# Reading a minibinder's interface with a tick transposon protein

The starting design is a 69-residue minibinder with three helices, all of which touch its target, a tick transposon protein from Rhipicephalus (possibly a single domain of it).

Target sequence: MYYPPPHKPLNREDAVAWRQLQNNSFSCLYILHLFHPAQYPSYCLYCGANPTVYHCTWECPQPQGYRPIPSPSHSSWETALTSSEPQEQRRLIQRARGVARPNGALN

Starting binder: SLEAAIRESRRILRRLPPTSEAYSLMRAFIRASEEFRRATKYGTEAERERVGDRAVDIFFRYQNALANQ

Structure prediction before any mutation:
């Protein structure tokens, strides 16, 4: 799947984060736990499910500080990642960081 | 699981430009993940931790390389 480059109004850190999200390469507990199981739990700290980027950012029914996404699906997640609008990109990036940081994923 | 992560990493690798830094780092991440699997099975706890630290470091370098594509 091809994603367009980040829109020019994104700052450097946001452009990096956007590309990481599009490539399923954003930091999450799932990856960190695989290599450091004593330091990182294997579950989402909010709801107990598998703590992938998709789950923590999009699917989770109990995100701390964010409204749950209504009727979440992999399809709607992939559609959100095709956005070319900088405001939409920034909102999703802010959400991804906001759920990753309290879960202890380093970013 | 580690096996699922390796499968996904190979899927990602197939879509990266082969001449890119991100490609080289993802290949290195896959190799480090396979070493981690072996160290978990046959190595000491210290060996497992060192290889795991390396794998995570390579993954972070891969993440940063995506910004330069």
């Amino acid at each position: 799947m091809y994603y367009p480059p980040p829109h020019k109004p994104l700052n450097r850190e946001d452009a990096v984060a956007w590309r990481q999200l599009q490539n399923n390469s954003f930091s999450c507990l799932y990856i960190l736990h695989l290599f450091h199981p004593a330091q990182y739990p294997s579950y989402c700290l909010y709801c107990g499910a598998n703590p992938t980027v998709y789950h923590c950012t999009w699917e989770c029914p109990q995100p701390q500080g964010y409204r749950p996404i209504p009727s979440p699906s992999h399809s709607s997640w992939e559609t959100a990642l095709t956005s070319s609008e900088p405001q939409e990109q920034r909102r999703l990036i802010q959400r991804a960081r906001g759920v990753a940081r309290p879960n202890g994923a380093l970013n | 699981s580690l096996e699922a992560a390796i499968r996904e990493s190979r899927r990602i690798l197939r879509r990266l430009p082969p001449t890119s830094e991100a490609y080289s780092l993802m290949r290195a991440f896959i190799r480090a993940s396979e070493e981690f699997r072996r160290a978990t099975k046959y190595g000491t706890e210290a060996e497992r931790e060192r290889v795991g630290d390396r794998a995570v470091d390579i993954f972070f370098r891969y993440q940063n390389a995506l910004a330069n594509q």

At one end of the interface, the binder's Leu2, Phe29, Ser33, Phe36, Ala55 and Val56 gather around the target's Phe35. The binder's third helix runs on across the target's Ser25 loop toward target Gln20 and Val16. Hydrogen bonds link binder Ser1, Glu8, Asp53, Tyr62 and Gln63 to target Tyr30, Asn24, His36, Ser25 and Ser27, respectively.

Nothing here is measured in a lab: the structures and the verdicts are all computed predictions. Each round makes one or more swaps in the best design so far, the incumbent, and is judged against it.

## Round 1: F36E

Is the F36E variant predicted to be the better binder?

Result: No, it is predicted to be far worse.

Phe36, on the binder's second helix, rests against the target's Phe35. With glutamate there, the binder can no longer be placed reliably on the target. A likely reason is that a charged, water-loving group is a poor substitute for an aromatic ring in a hydrophobic cluster. The starting design remains the incumbent.

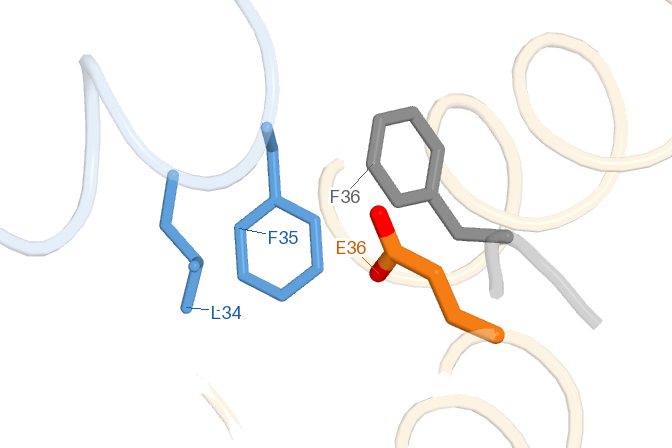
F36E beside target Leu34 and Phe35, with the old side chain in gray, the new one in orange and target residues in blue. Each close-up shows one of several predicted models, with close polar atoms joined by dashes; the text follows the consensus of the predictions, so the two can differ.

## Round 2: S1F

How does S1F rate as a change to binding?

Result: Harmful, according to the prediction.

Ser1, at the binder's tip, hydrogen bonds to target Tyr30 through its backbone. Phenylalanine could in principle keep that bond, yet the variant's pose becomes uncertain. The contacts don't show why. Ser1 stays.

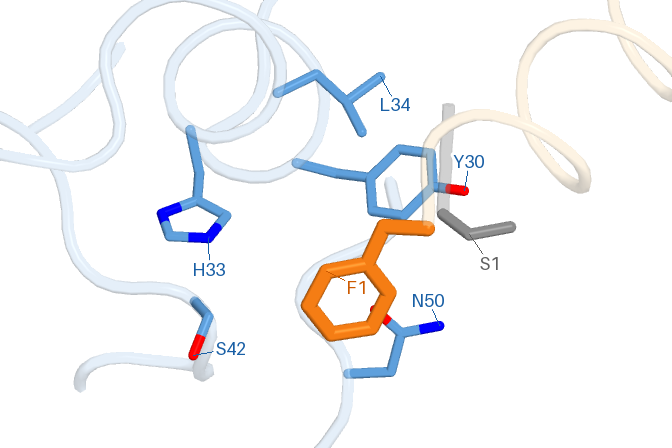
S1F with target Tyr30, His33, Leu34, Ser42 and Asn50.

## Round 3: A5Q

Does binding survive A5Q intact?

Result: Yes, and it is predicted to improve.

Ala5, on the binder's first helix, only grazes the target's Tyr30 and Leu34. Glutamine packs against both and reaches target Ile31 too. Its longer side chain probably covers a largely hydrophobic patch that alanine's methyl group leaves open. A5Q is carried forward.

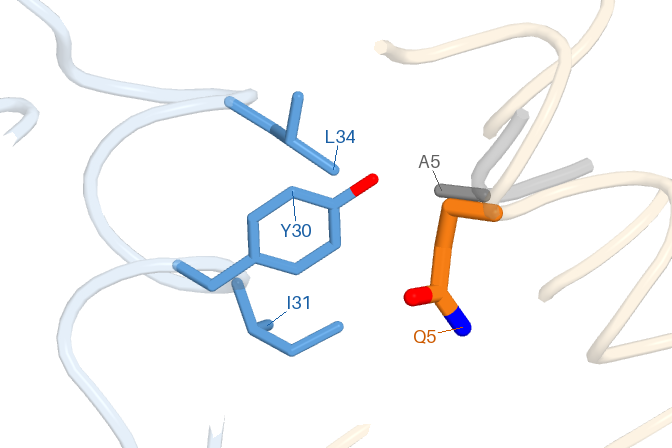
A5Q with target Tyr30, Ile31 and Leu34.

## Round 4: I12M

Is I12M expected to bind better than the incumbent?

Result: No, it is predicted to be worse.

Ile12, on the binder's first helix, brushes the target's Asn23, Asn24 and Ser25. Methionine presses more closely on the two asparagines, but elsewhere the backbone hydrogen bond between binder Gln63 and target Gln20 disappears. Extra packing against polar residues may be a poor trade for that bond. Ile12 is kept.

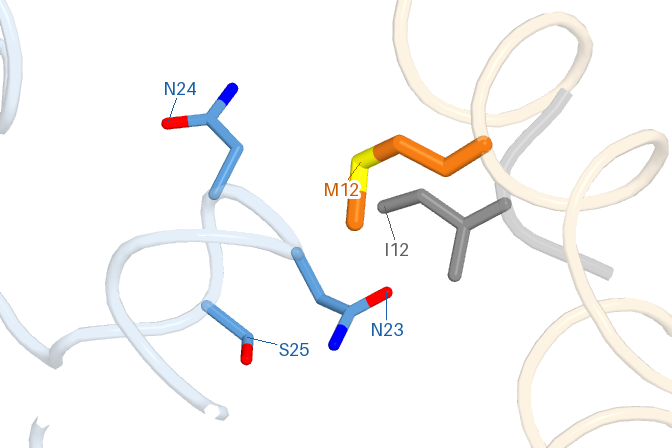
I12M with target Asn23, Asn24 and Ser25.

## Round 5: A67L

How should we rate the effect of A67L on binding?

Result: Beneficial, the prediction says.

Ala67, late in the binder's third helix, lies against target Val16. Leucine keeps that contact and extends to target Arg12. Arginine has a hydrocarbon stalk beneath its charged tip, so added nonpolar packing is a plausible source of the gain. The incumbent now carries A5Q and A67L.

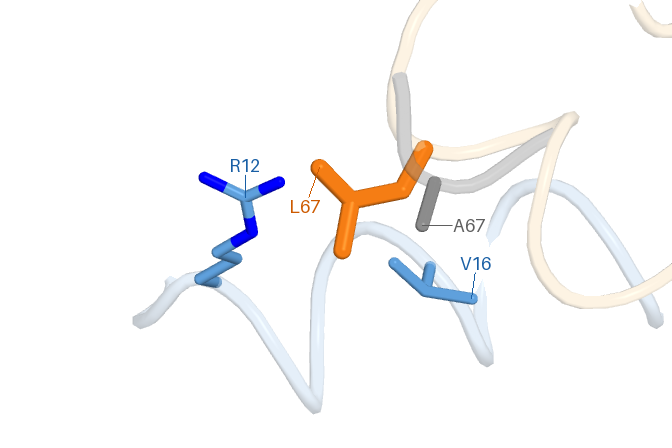
A67L with target Arg12 and Val16.

## Round 6: R15K, F29W, F36K and N68A

Does binding come through R15K, F29W, F36K and N68A intact?

Result: No, it is predicted to weaken sharply.

In the incumbent, first-helix Arg15 leans on target Met1, second-helix Phe29 and Phe36 both meet target Phe35, and third-helix Asn68 skims target Arg12. The variant has no dependable pose. Another charge at position 36 is suspect after round 1, and tryptophan could crowd the same cluster, but the blame cannot be assigned to any one swap. All four are dropped.

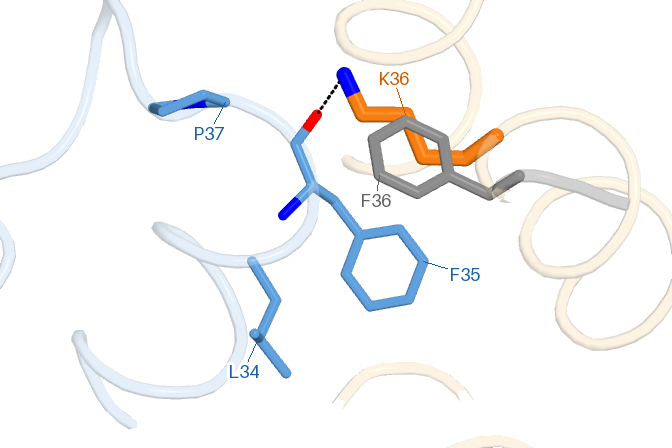
F36K with target Leu34, Phe35 and Pro37.

## Round 7: L16A

Is the L16A variant predicted to bind better?

Result: No, it is predicted to be much worse.

Leu16 sits in the loop after the binder's first helix and makes only glancing contact with target Asn23. With alanine, no convincing complex emerges. So faint a contact doesn't explain the loss; perhaps leucine supports the binder's own fold. The incumbent stands.

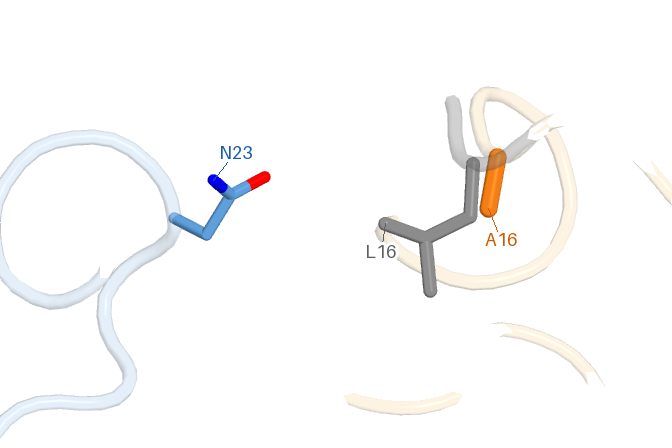
L16A near target Asn23, with the variant laid onto the earlier design's pose.

## Round 8: D53G

How does D53G rate for binding?

Result: Very harmful, by prediction.

Asp53, on the binder's third helix, both hydrogen bonds to and packs against target His36. Glycine, with no side chain, hardly reaches it. Losing that polar pairing probably matters, and glycine's flexibility may also loosen the helix. Asp53 stays.

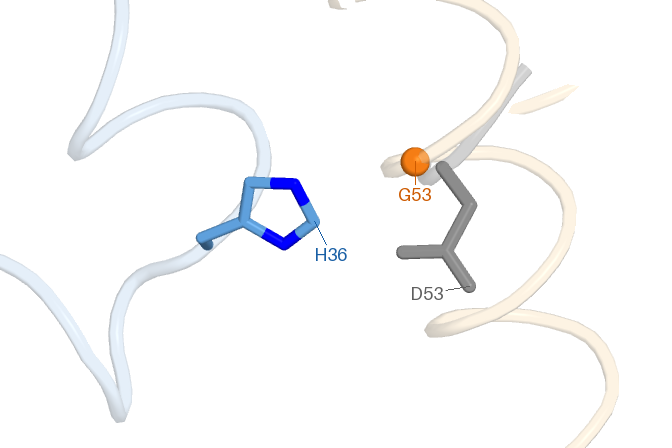
D53G with target His36.

## Round 9: R15M

Does binding hold up under R15M?

Result: No, a large drop is predicted.

The binder's Arg15 lies against target Met1. Methionine is also long and flexible, and might seem a natural partner, but the variant's placement is unreliable. Arginine's charge or hydrogen-bonding ability may matter in a way this contact doesn't reveal. The swap is discarded.

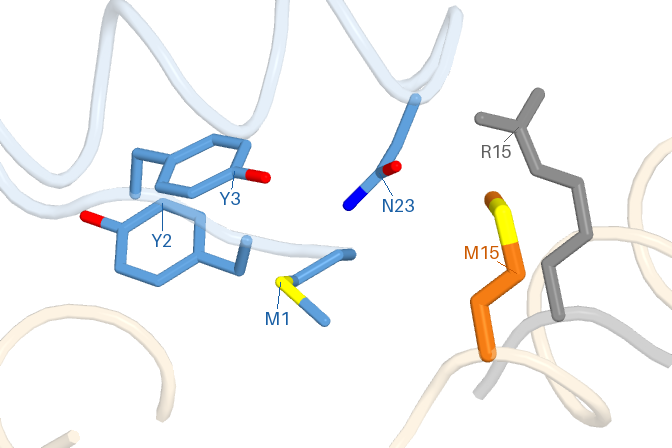
R15M with target Met1, Tyr2, Tyr3 and Asn23.

## Round 10: F36L

Is F36L expected to make a better binder?

Result: No, it is predicted to be far worse.

Leucine keeps binder position 36 hydrophobic, yet the well-defined pose against target Phe35 is lost, just as with glutamate. This suggests that greasiness alone is insufficient, and that the broad, flat ring of phenylalanine is what suits the site. Phe36 is retained.

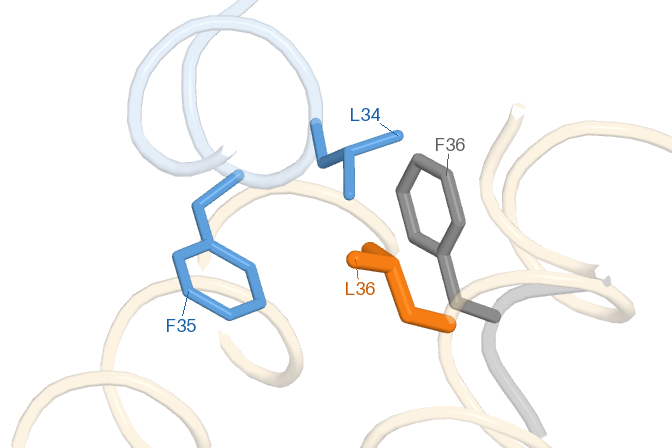
F36L with target Leu34 and Phe35.

## Round 11: I12L

What rating does I12L earn for binding?

Result: Strongly harmful, as computed.

Leucine has the same atoms as isoleucine, branched one carbon further out. Even so, the binder goes from lightly touching target Asn23, Asn24 and Ser25 to having no trustworthy pose. Since methionine also loses, isoleucine's particular shape may be important, possibly for packing within the binder. Ile12 stays.

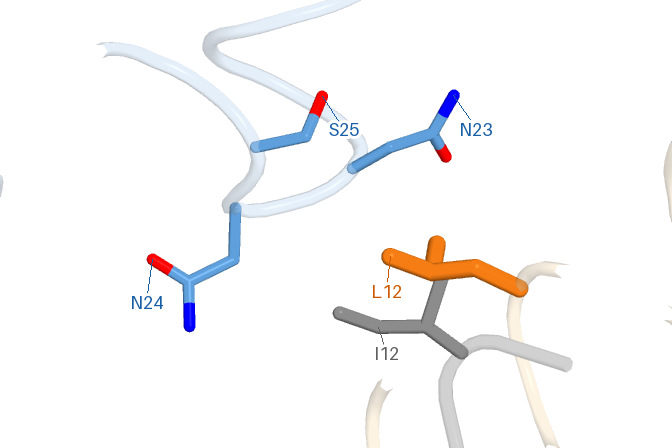
I12L with target Asn23, Asn24 and Ser25.

## Round 12: V56I

Does binding survive V56I intact?

Result: Yes, and it is expected to strengthen.

Val56, on the binder's third helix, sits against target Phe35. Isoleucine, one carbon larger, holds that contact and adds target His36, while binder Phe29 gains a contact with target Ile31. A modest increase in bulk seems to make the cluster snugger. V56I joins A5Q and A67L in the incumbent.

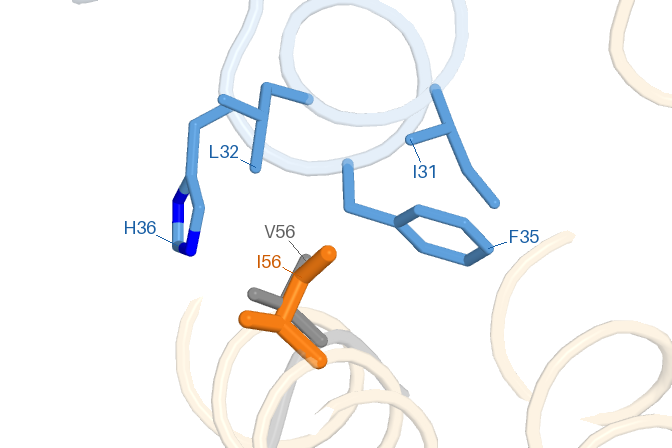
V56I with target Ile31, Leu32, Phe35 and His36.

## Round 13: Q69H

Is the Q69H variant predicted to be the better binder?

Result: No, it is predicted to be comparable.

Gln69, at the binder's C-terminus, only brushes target Arg19 and Asn23, and histidine makes no consistent contact with the target. There is apparently little to lose with this side chain. The incumbent is unchanged.

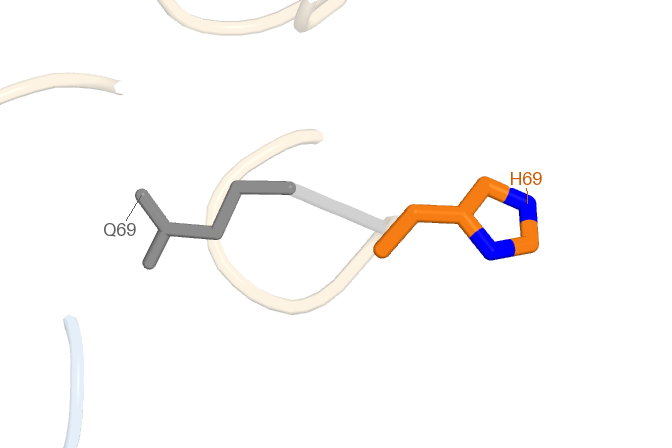
Q69H with the old binder laid onto the new pose and no target residue close enough to draw.

## Round 14: Q5L, A55V, L67G and Q69L

How do Q5L, A55V, L67G and Q69L rate together?

Result: Beneficial, according to the prediction.

On the binder's first helix, Leu5 keeps glutamine's contacts with target Ile31 and Leu34 and adds target Phe35. On the third, Val55 meets that same ring with more bulk than alanine. Binder Gly67 gives up leucine's contact with target Arg12 and only grazes target Val16. Binder Leu69 forms a backbone hydrogen bond with target Arg19, which glutamine merely brushed. Elsewhere, binder Phe29 and Phe60 stop packing against target Ile31 and Leu32, respectively.

Fuller hydrophobic cover around target Phe35 may outweigh the losses, but no swap is tested alone, and L67G could be a cost the others absorb. All four are carried forward.

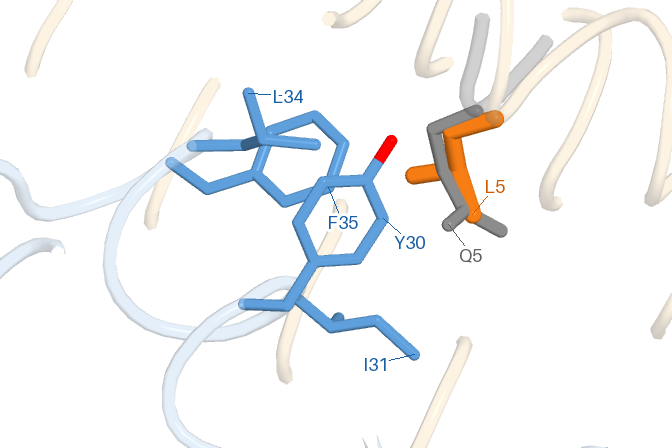
Q5L with target Tyr30, Ile31, Leu34 and Phe35.

## Round 15: L16F, F36M, F60L and N64Q

Does binding come through L16F, F36M, F60L and N64Q intact?

Result: No, it is predicted to weaken greatly.

Locally the swaps look harmless. In the binder's loop, Phe16 packs against target Asn23, which leucine only grazed, and binder Met36 still meets target Phe35. On the binder's third helix, Leu60 trades a faint touch of target Leu32 for packing against target Leu106, while Gln64 skims target Arg12 as well as Gln20.

However, binder Leu5 loses its packing with target Ile31, and binder Leu66 with target Asn23. Those losses and the missing ring at position 36 may contribute, though the swaps cannot be disentangled. None is kept.

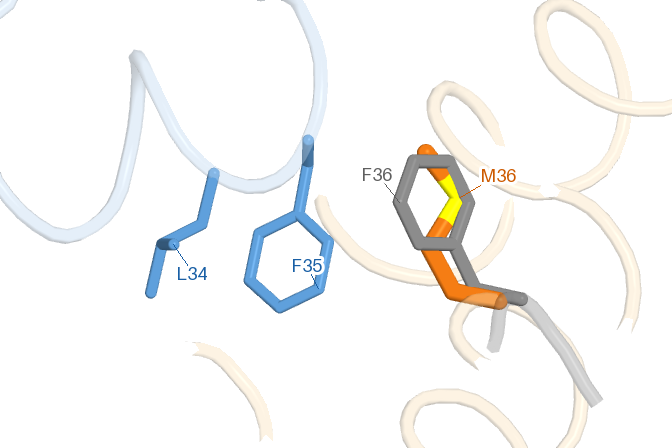
F36M with target Leu34 and Phe35.

## Round 16: F36V

Is F36V expected to improve on the incumbent?

Result: No, it is predicted to bind worse.

Binder Val36 still contacts target Phe35, but binder Leu5 again loses its packing with target Ile31. The ring at position 36 may therefore help hold the wider cluster in place. The drop is smaller than with leucine, although the incumbents differ, so the two cannot be ranked directly. Phe36 stays.

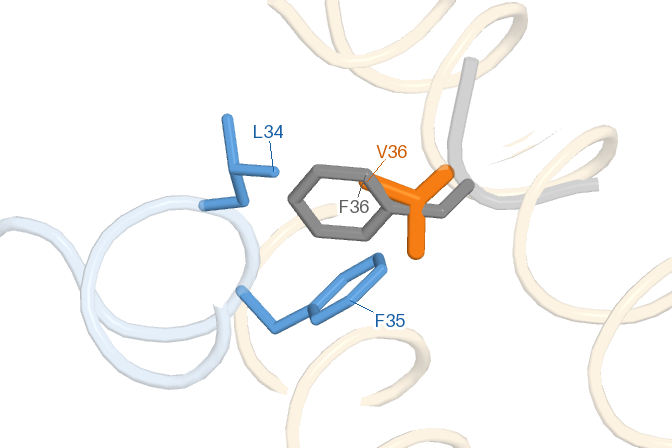
F36V with target Leu34 and Phe35.

## The overall best design

The best design comes from round 14 and differs from the start by A5L, A55V, V56I, A67G and Q69L. It is predicted to be a far better binder than the starting design, and its interface is modelled with confidence.

Final binder: SLEALIRESRRILRRLPPTSEAYSLMRAFIRASEEFRRATKYGTEAERERVGDRVIDIFFRYQNALGNL

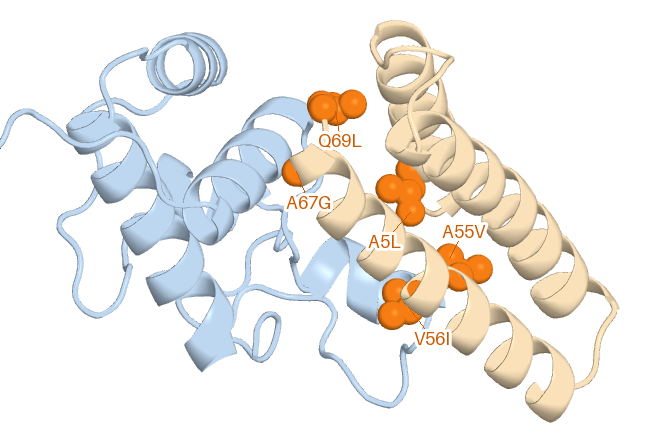
The whole final complex, with the target in pale blue, the binder in pale orange and side chains that differ from the start as orange spheres.

## What this target wants

The predictions favor a close hydrophobic enclosure of the target's Phe35 and its neighbors Ile31 and Leu34. On the binder, that means phenylalanine at 36, isoleucine over valine at 56, and something longer than alanine at 5. Glutamine at 5 helps on its own, while Leu5 and Val55 are supported only as part of a group. Binder Leu2, Phe29, Ser33 and Phe59 complete this modelled patch.

Beside it, the predictions favor polar partners, most clearly binder Asp53 for target His36. Binder Glu8, Tyr62 and Gln63 hydrogen bond to the target loop from Asn24 to Ser27, though they are never varied. The binder's tail looks more forgiving: leucine beats alanine at 67, yet the best design has glycine there, and position 69 accepts several side chains.

The predictions argue against a charged or aliphatic replacement for binder Phe36, glycine at 53 and phenylalanine at 1. They also favor leaving the binder's Ile12, Arg15 and Leu16 alone, since even mild-looking swaps at these positions can cost much more than their contacts suggest.